Scientist: The surface our nanobody covers is mostly loops, with exposed aromatic and proline side chains beside polar ones. It belongs to a cupin type-2 domain-containing protein from leotiomyceta, possibly just one domain of it.

The target is MILLMKNLTMTTNHTNDPAASPSPLRRIVTGHSSTGKAIVTNDDVLCPVNFFDPSSLASSTDFGLTLLFRSEAEASSTDDSKTIASPASISISNTVPFRDPYKTAMQIVEPGHVNWRLLDLPPHSTAPLHRTTSVDLGVVLKGEVVLELDDGVERILKEHDSIVQRGTIHAWHNRTDSSVRMMFIILPSDAVISHDGQALDDVGIEV

The starting binder is QVQLVESGGGLVQPGRSLRLSCAASGYTIKYYLMAWYRQAPGKQRELVASILNPAMTNYADSVKGRFTISRDNGKNTVYLQMNSLKPEDTAVYYCNVPWEDYWGQGTQVTVSS

Modelled complex:
Amino acid sequence: MILLMKNLTMTTNHTNDPAASPSPLRRIVTGHSSTGKAIVTNDDVLCPVNFFDPSSLASSTDFGLTLLFRSEAEASSTDDSKTIASPASISISNTVPFRDPYKTAMQIVEPGHVNWRLLDLPPHSTAPLHRTTSVDLGVVLKGEVVLELDDGVERILKEHDSIVQRGTIHAWHNRTDSSVRMMFIILPSDAVISHDGQALDDVGIEV
Amino acid sequence: QVQLVESGGGLVQPGRSLRLSCAASGYTIKYYLMAWYRQAPGKQRELVASILNPAMTNYADSVKGRFTISRDNGKNTVYLQMNSLKPEDTAVYYCNVPWEDYWGQGTQVTVSS
Repeated sequence: MILLMKNLTMTTNHTNDPAASPSPLRRIVTGHSSTGKAIVTNDDVLCPVNFFDPSSLASSTDFGLTLLFRSEAEASSTDDSKTIASPASISISNTVPFRDPYKTAMQIVEPGHVNWRLLDLPPHSTAPLHRTTSVDLGVVLKGEVVLELDDGVERILKEHDSIVQRGTIHAWHNRTDSSVRMMFIILPSDAVISHDGQALDDVGIEV
Repeated sequence: QVQLVESGGGLVQPGRSLRLSCAASGYTIKYYLMAWYRQAPGKQRELVASILNPAMTNYADSVKGRFTISRDNGKNTVYLQMNSLKPEDTAVYYCNVPWEDYWGQGTQVTVSS
């Protein structure tokens, strides 16, 4: 099983070392006691997972993925337990116990659910062009990344820059000698309808 | 209703080649990480190769330079080209969607003289 290391300090073993593994991160989850008091239910140090081998932690040359949160719906919601009626319909419950999404199987976009993740891009790497039926709320937490859209359109995002991806095809390029860390909140949406009336559904393309 | 069906396994001599195929149905694989795992008798299952697209692949050290993972999204199929086979490559090979936990039934590869 993947090693979870408590009390991990950020292992910047060498200042400006591009070979450093993606740093772990702390996640705190709150909830309520049986008497309604605000409490901490989870206080975890999460190590990024190797995107290409989820049984392993990410190294300095791997794409890292860390799943932080996935919303839950009430079991007695107006949706049947096995059906999520609309991809854009979201029902979030604070009464269902927190189910930790870390290292669980989870689609990038889950109809009816919000998810929150970190993505670590190693130096000189590309997350290639793809489109999801979602609104992705993102921020660059570390480093500098290039957004690519259609027709070679590119934009550089620096540390603390934000992005709202509105169902657009896109790629991320780390053209630097340092790792990049991005945070995303993924909200499912309806597909965008093109001028000719066709839905712009999920797509990944070979680059 | 998702099915992953592996084929192309068999008995081969060391140094020969095999090509495994994984045909998916009930699931469009185009946008997803796809992988091959293998499990030898008495051993833990291990990752062999994974692919998001031709430029983004990952291989176990033991197979680098000998095996090539590829995909044909038009046929909803993933391949594993296995060259220069060695006796230690003997295993059941499984097709998998790592982030969705979908597994095929496996196909036996036996490399022996």

Colleague: Structures and outcomes here all come from prediction, with no binding measured. Numbering runs sequentially along each chain, without an antibody scheme.

Scientist: Take Y31V with M56F. In CDR1, Tyr31 lies against target residues Asp202 to Gly204, hydrogen-bonding to the Asp202 backbone. In CDR2, Met56 touches the target's Phe52, Phe63, Ala127 and Pro128.

Colleague: The pair is predicted to be advantageous and becomes the baseline. Val31 only grazes Asp202, while Phe56 meets the target's Phe51, Phe52, Phe63 and Pro128. A ring probably suits that aromatic cluster, though neither replacement appears alone.

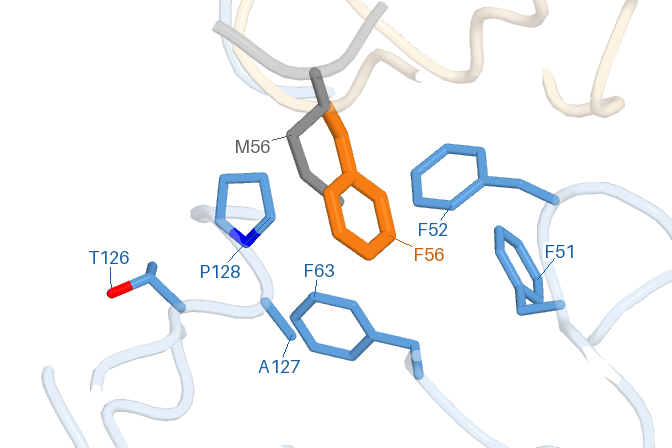
M56F beside target Phe51, Phe52, Phe63 and Pro128, with the old side chain gray, the new one orange and target residues blue. Here and below, any dashes link polar atoms that lie close in one sampled model; only those that persist from model to model count as bonds in the text.

Scientist: What about K30Y, L33Y and E100L? Lys30 brushes target Asp202, Leu33 rests on target Phe51 and Phe52, and Glu100 in CDR3 skims target Ala105 to Gln107.

Colleague: This design underperforms badly in silico. It has no reliable placement, so contacts cannot identify the cause.

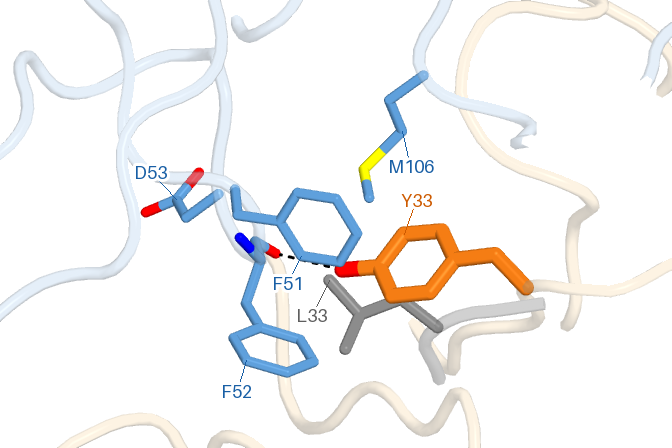
L33Y near target Phe51, Phe52, Asp53 and Met106.

Scientist: And F56Y with N58A? Phe56 sits in the aromatic cluster, and Asn58 touches target Phe52.

Colleague: They are predicted to be very damaging. Ala58 still reaches Phe52, but Tyr56 keeps only target Pro128. The added hydroxyl may fit poorly among nonpolar rings.

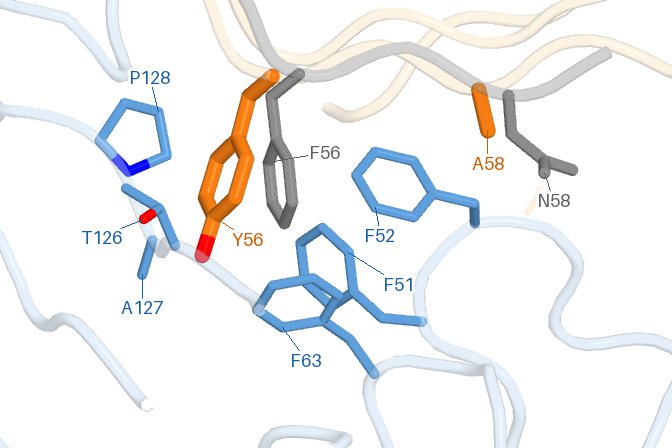
F56Y and N58A near target Phe51, Phe52, Phe63 and Pro128.

Scientist: Consider K30R, S50D and D101T. Lys30 brushes target Asp202, Ser50 hydrogen-bonds to the backbone of target Phe52, and Asp101 has no consistent partner.

Colleague: In silico, the combination falls far below the baseline, with no dependable pose. Burying a charge at position 50 could be costly, but that is conjecture.

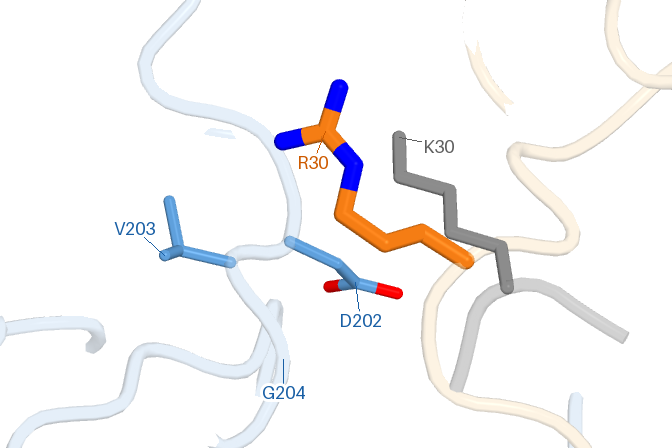
K30R beside target Asp202, Val203 and Gly204.

Scientist: How about V31Y, N53I and W99N? Val31 grazes target Asp202, and Asn53 touches target Ile205. Trp99 spreads over the target's Val49, Phe51, Pro54, Leu65, Leu67, Lys103 and Ala105, bonding to the Phe51 backbone.

Colleague: This design strongly outperforms in silico and is the new baseline. The binder shifts. Tyr31 now lies along the target's Gln107 to Val109 and Pro111, pairs backbones with Ile108, and hydrogen-bonds to Thr133 and Asp202. Ile53 covers target Pro128, His130, Gly204 and Ile205, while Asn99 bonds to the backbone of target Lys103.

Binder Lys30 also gains a salt bridge to Asp202, though binder Tyr37 loses its bond to target Asp53. Shedding tryptophan's bulk may permit this seating, but the three replacements share the credit.

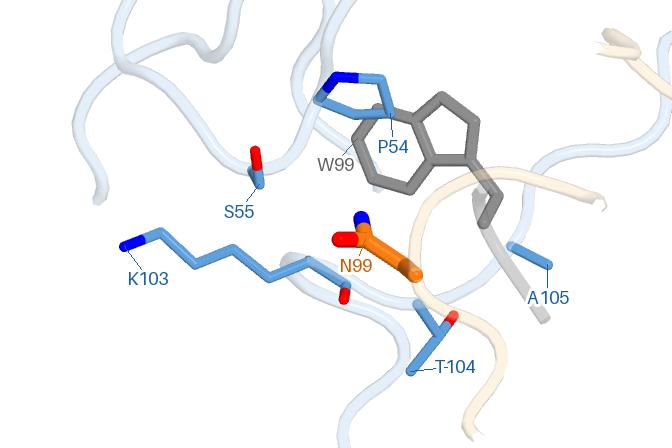
W99N near target Pro54, Lys103, Thr104 and Ala105, with the old binder laid onto the new pose.

Scientist: What do L33V and A55L do? Leu33 touches target Phe52 and Pro54, and Ala55 touches target Pro128.

Colleague: Heavy damage is predicted. Val33 trades target Pro54 for Phe51, and Leu55 adds target Val207. However, the binder's Ile53, Pro54 and Asn73 lose contacts with target Ile205 and Glu206, suggesting that this edge is pried away.

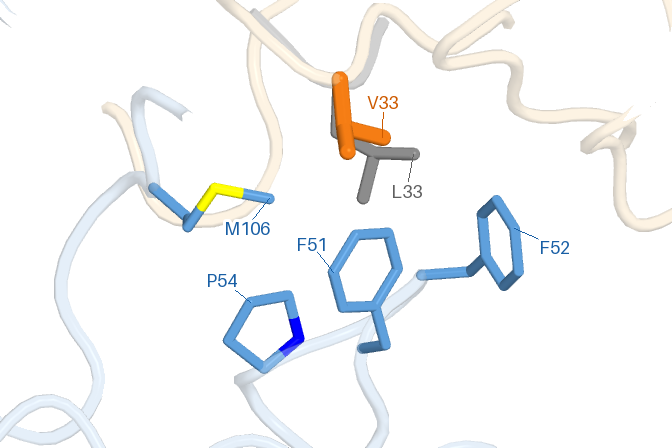
L33V near target Phe51, Phe52, Pro54 and Met106.

Scientist: Then Y32R, I53W and N99S? Tyr32 touches target Ala105 and bonds to Gln107, Ile53 covers the patch around target His130, and Asn99 bonds to target Lys103.

Colleague: The design underperforms by a wide margin in silico. Trp53 adds target Ile108, but Arg32 loses Ala105, Ser99 loses the Lys103 bond, and Tyr31 leaves target Pro111. Extra bulk at 53 apparently cannot make up for those losses.

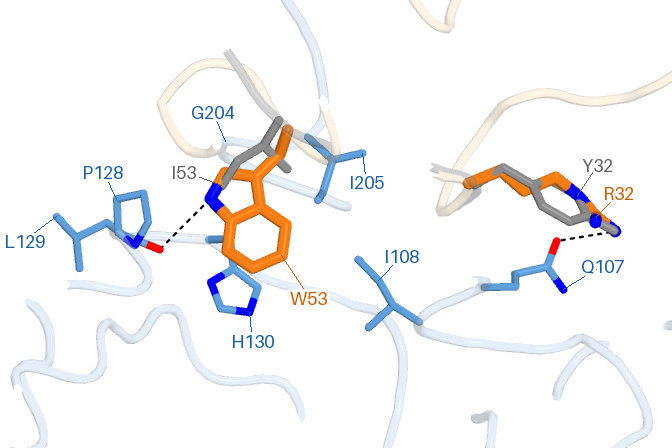
I53W and Y32R near target Gln107, Ile108, Pro128, His130 and Ile205.

Scientist: Suppose we take Y31F, Y32F and F56L. The tyrosines hydrogen-bond to target Thr133, Asp202 and Gln107, and Phe56 occupies the aromatic cluster.

Colleague: That is predicted to be damaging. Both new rings keep much of the packing but lose those side-chain bonds, and Leu56 reaches only target Phe52 and Pro128. Either the missing hydroxyls or the thinner packing could be responsible.

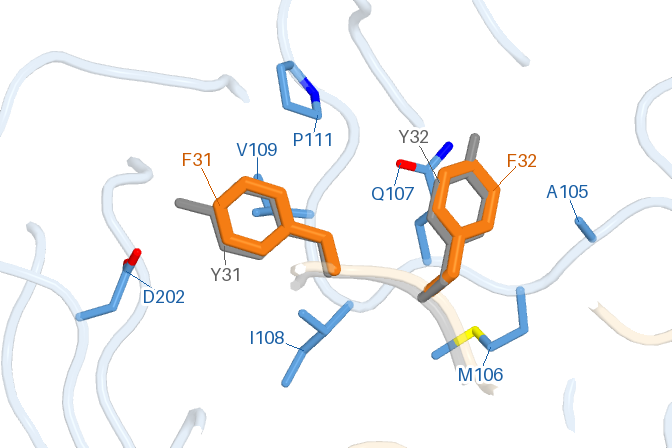
Y31F and Y32F near target Ala105, Gln107, Ile108, Pro111 and Asp202.

Scientist: What happens with A55V and N99W? Ala55 rests on target Pro128, and Asn99 on target Pro54, Lys103 and Thr104.

Colleague: The prediction is severely damaging. Val55 keeps Pro128, and Trp99 returns to target Val49 and Phe51, but Tyr31 loses target Ile108 and Thr133. Tryptophan's own packing may come at CDR1's expense.

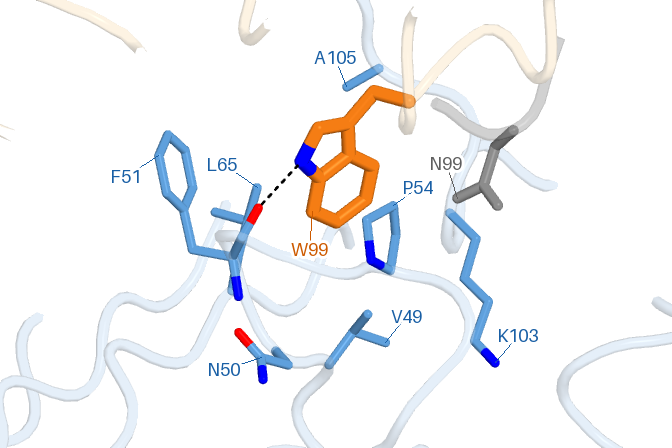
N99W near target Val49, Phe51, Pro54 and Lys103.

Scientist: And L33I with N99H? Leu33 lies on target Phe52 and Pro54, while Asn99 also touches that proline and bonds to target Lys103.

Colleague: It underperforms in silico. His99 preserves the bond, and Ile33 meets target Phe51 and Phe52, but neither reaches the proline, which may explain the drop.

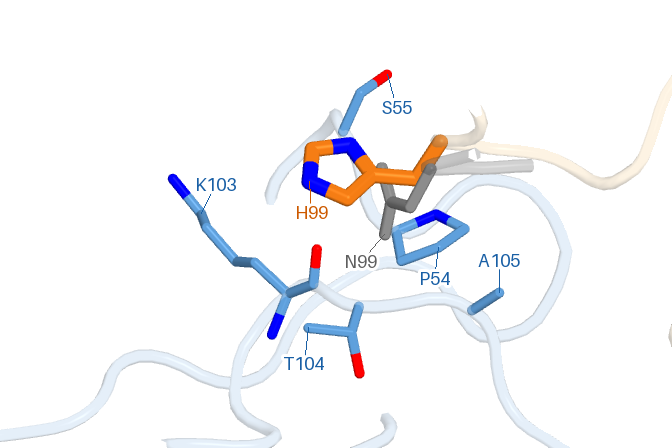
N99H near target Pro54, Lys103, Thr104 and Ala105.

Scientist: How does L33V fare with N99W, starting from those same leucine and asparagine contacts?

Colleague: Far below the baseline in silico. Val33 touches target Phe51 and Phe52, and Trp99 reaches target Leu65 and Leu67. Meanwhile Tyr31 loses target Pro111, Tyr32 loses target Ala105, and Ser50 loses its backbone bond. Again, tryptophan seems to disturb contacts elsewhere.

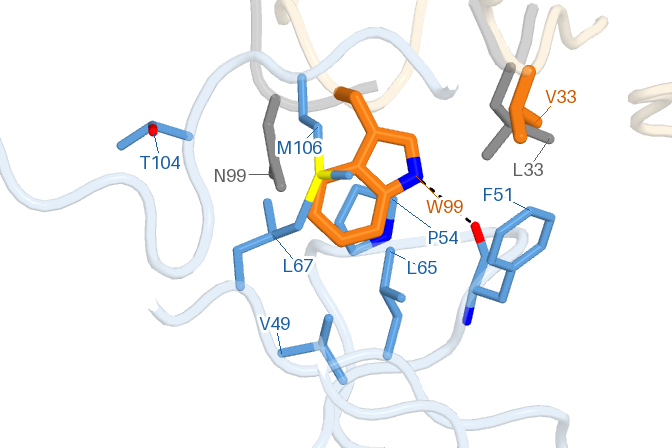
N99W and L33V near target Val49, Phe51, Pro54, Leu65 and Leu67.

Scientist: Take I53F and F56Y. Both old residues touch target Pro128, Ile53 from the His130 side and Phe56 from the aromatic cluster.

Colleague: These are predicted to be highly damaging. The pose moves, Phe53 goes to target Ile108, Thr132 and Val203, and Tyr56 misses target Phe51 and Phe63. The Lys30 salt bridge and Tyr31 backbone pairing disappear. Both larger side chains may be hard to accommodate.

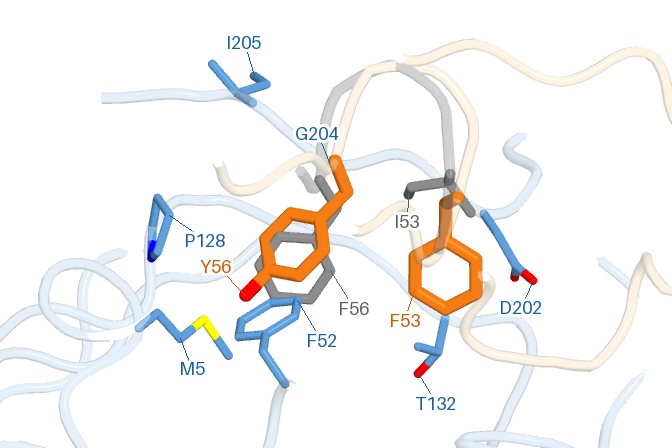
F56Y and I53F near target Phe52, Pro128, Thr132 and Ile205, with the old binder laid onto the new pose.

Scientist: What about L52M and N58S? Leu52 touches target Phe51 and Ile108, and Asn58 touches target Phe52.

Colleague: This pair outperforms in silico and carries forward as the baseline. Met52 keeps both partners and adds target Met106, Ser58 retains Phe52, and binder Pro54 gains target Gly204. Methionine's longer, flexible chain plausibly fills the nonpolar space better, though serine may contribute.

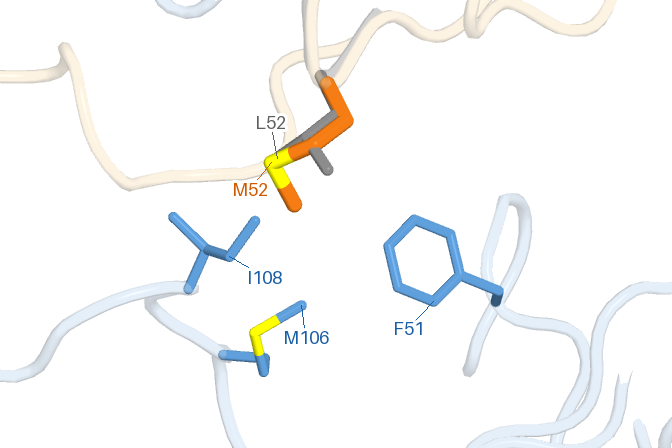
L52M beside target Phe51, Met106 and Ile108.

Scientist: And Y32H, S50T and F56K? Tyr32 bonds to target Gln107, Ser50 bonds to the backbone of target Phe52, and Phe56 sits in the cluster.

Colleague: Major damage is predicted, and no trustworthy pose emerges. A charged lysine among nonpolar rings is a suspect, but there are no contacts to confirm it.

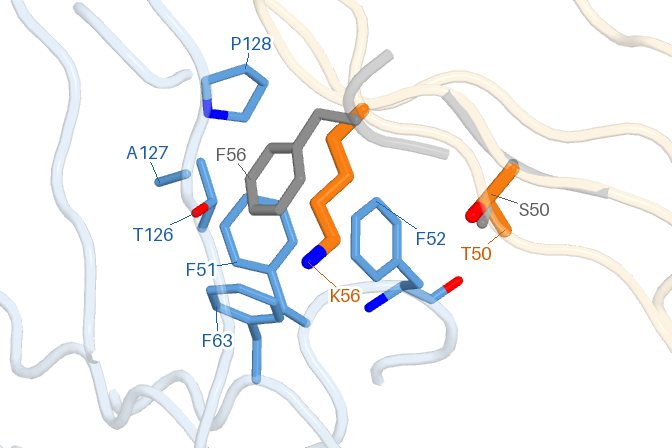
F56K and S50T near target Phe51, Phe52, Phe63 and Pro128, with the variant laid onto the earlier design's pose.

Scientist: Consider P98M and N99E. Both old residues touch target Pro54, and Asn99 bonds to the backbone of target Lys103.

Colleague: The design underperforms in silico. Met98 adds target Asp53, while Glu99 touches target Thr104 and Ala105 without the Lys103 bond. Glutamate lacks asparagine's hydrogen-bond donor, and removing proline may loosen CDR3.

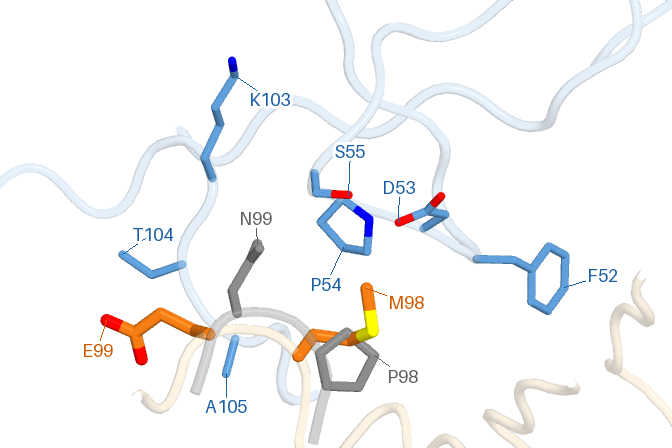
N99E and P98M near target Asp53, Pro54, Lys103, Thr104 and Ala105.

Scientist: What of L33M and I53G? Leu33 touches target Phe51, Phe52 and Pro54, and Ile53 covers target Pro128, His130, Gly204 and Ile205.

Colleague: They are predicted to be very damaging. The binder repositions, with Met33 pairing backbones with target Ala105 and Gly53 bonding to target Gln107. The Lys30 salt bridge and Tyr31's hold on target Ile108 are lost. Without a side chain, position 53 probably cannot brace the earlier pose.

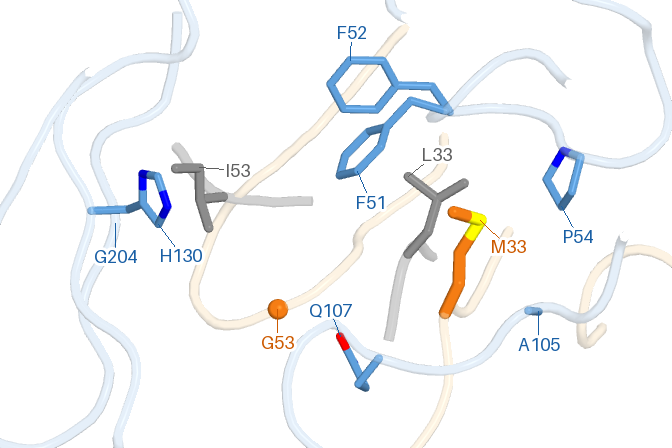
L33M and I53G near target Phe52, Pro54, Ala105, Gln107 and His130.

Scientist: Which design stands best overall?

Colleague: The one carrying L52M, N53I, M56F, N58S and W99N, with Tyr31 restored. It far outperforms the start in silico, and its modelled interface is confident.

Its sequence is QVQLVESGGGLVQPGRSLRLSCAASGYTIKYYLMAWYRQAPGKQRELVASIMIPAFTSYADSVKGRFTISRDNGKNTVYLQMNSLKPEDTAVYYCNVPNEDYWGQGTQVTVSS

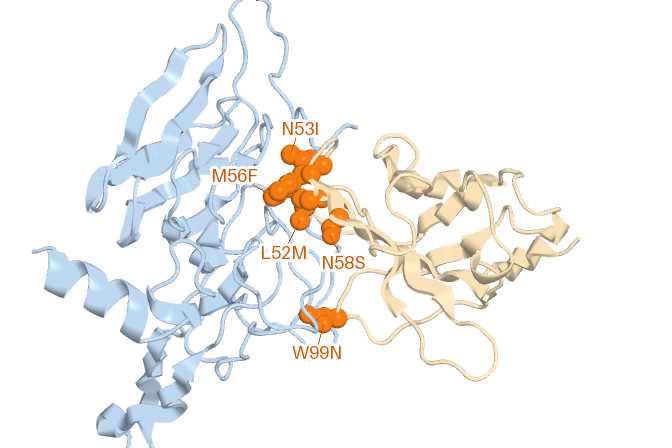
The final complex, with the target pale blue, the binder pale orange and side chains differing from the start as orange spheres.

Scientist: So what does this target want from a binder?

Colleague: The predictions favor nonpolar packing framed by specific polar bonds, although the grouped replacements leave individual roles as inferences. For packing, they favor Phe56 in the target's Phe51, Phe52 and Phe63 cluster, Leu33 and Met52 against target Phe51, and a medium aliphatic Ile53 between target Pro128 and Ile205.

For polar bonds, they favor Tyr31 with target Ile108, Thr133 and Asp202, Lys30 with target Asp202, and Tyr32 with target Gln107. Small Ser50 and Asn99 suit the target backbone at Phe52 and Lys103, respectively.

They argue against tyrosine or lysine at 56, aromatics or glycine at 53, anything bulkier than alanine at 55, valine or isoleucine at 33, and tryptophan at 99 in this pose. A new local contact is rarely worth disturbing CDR1's modelled hold on the target.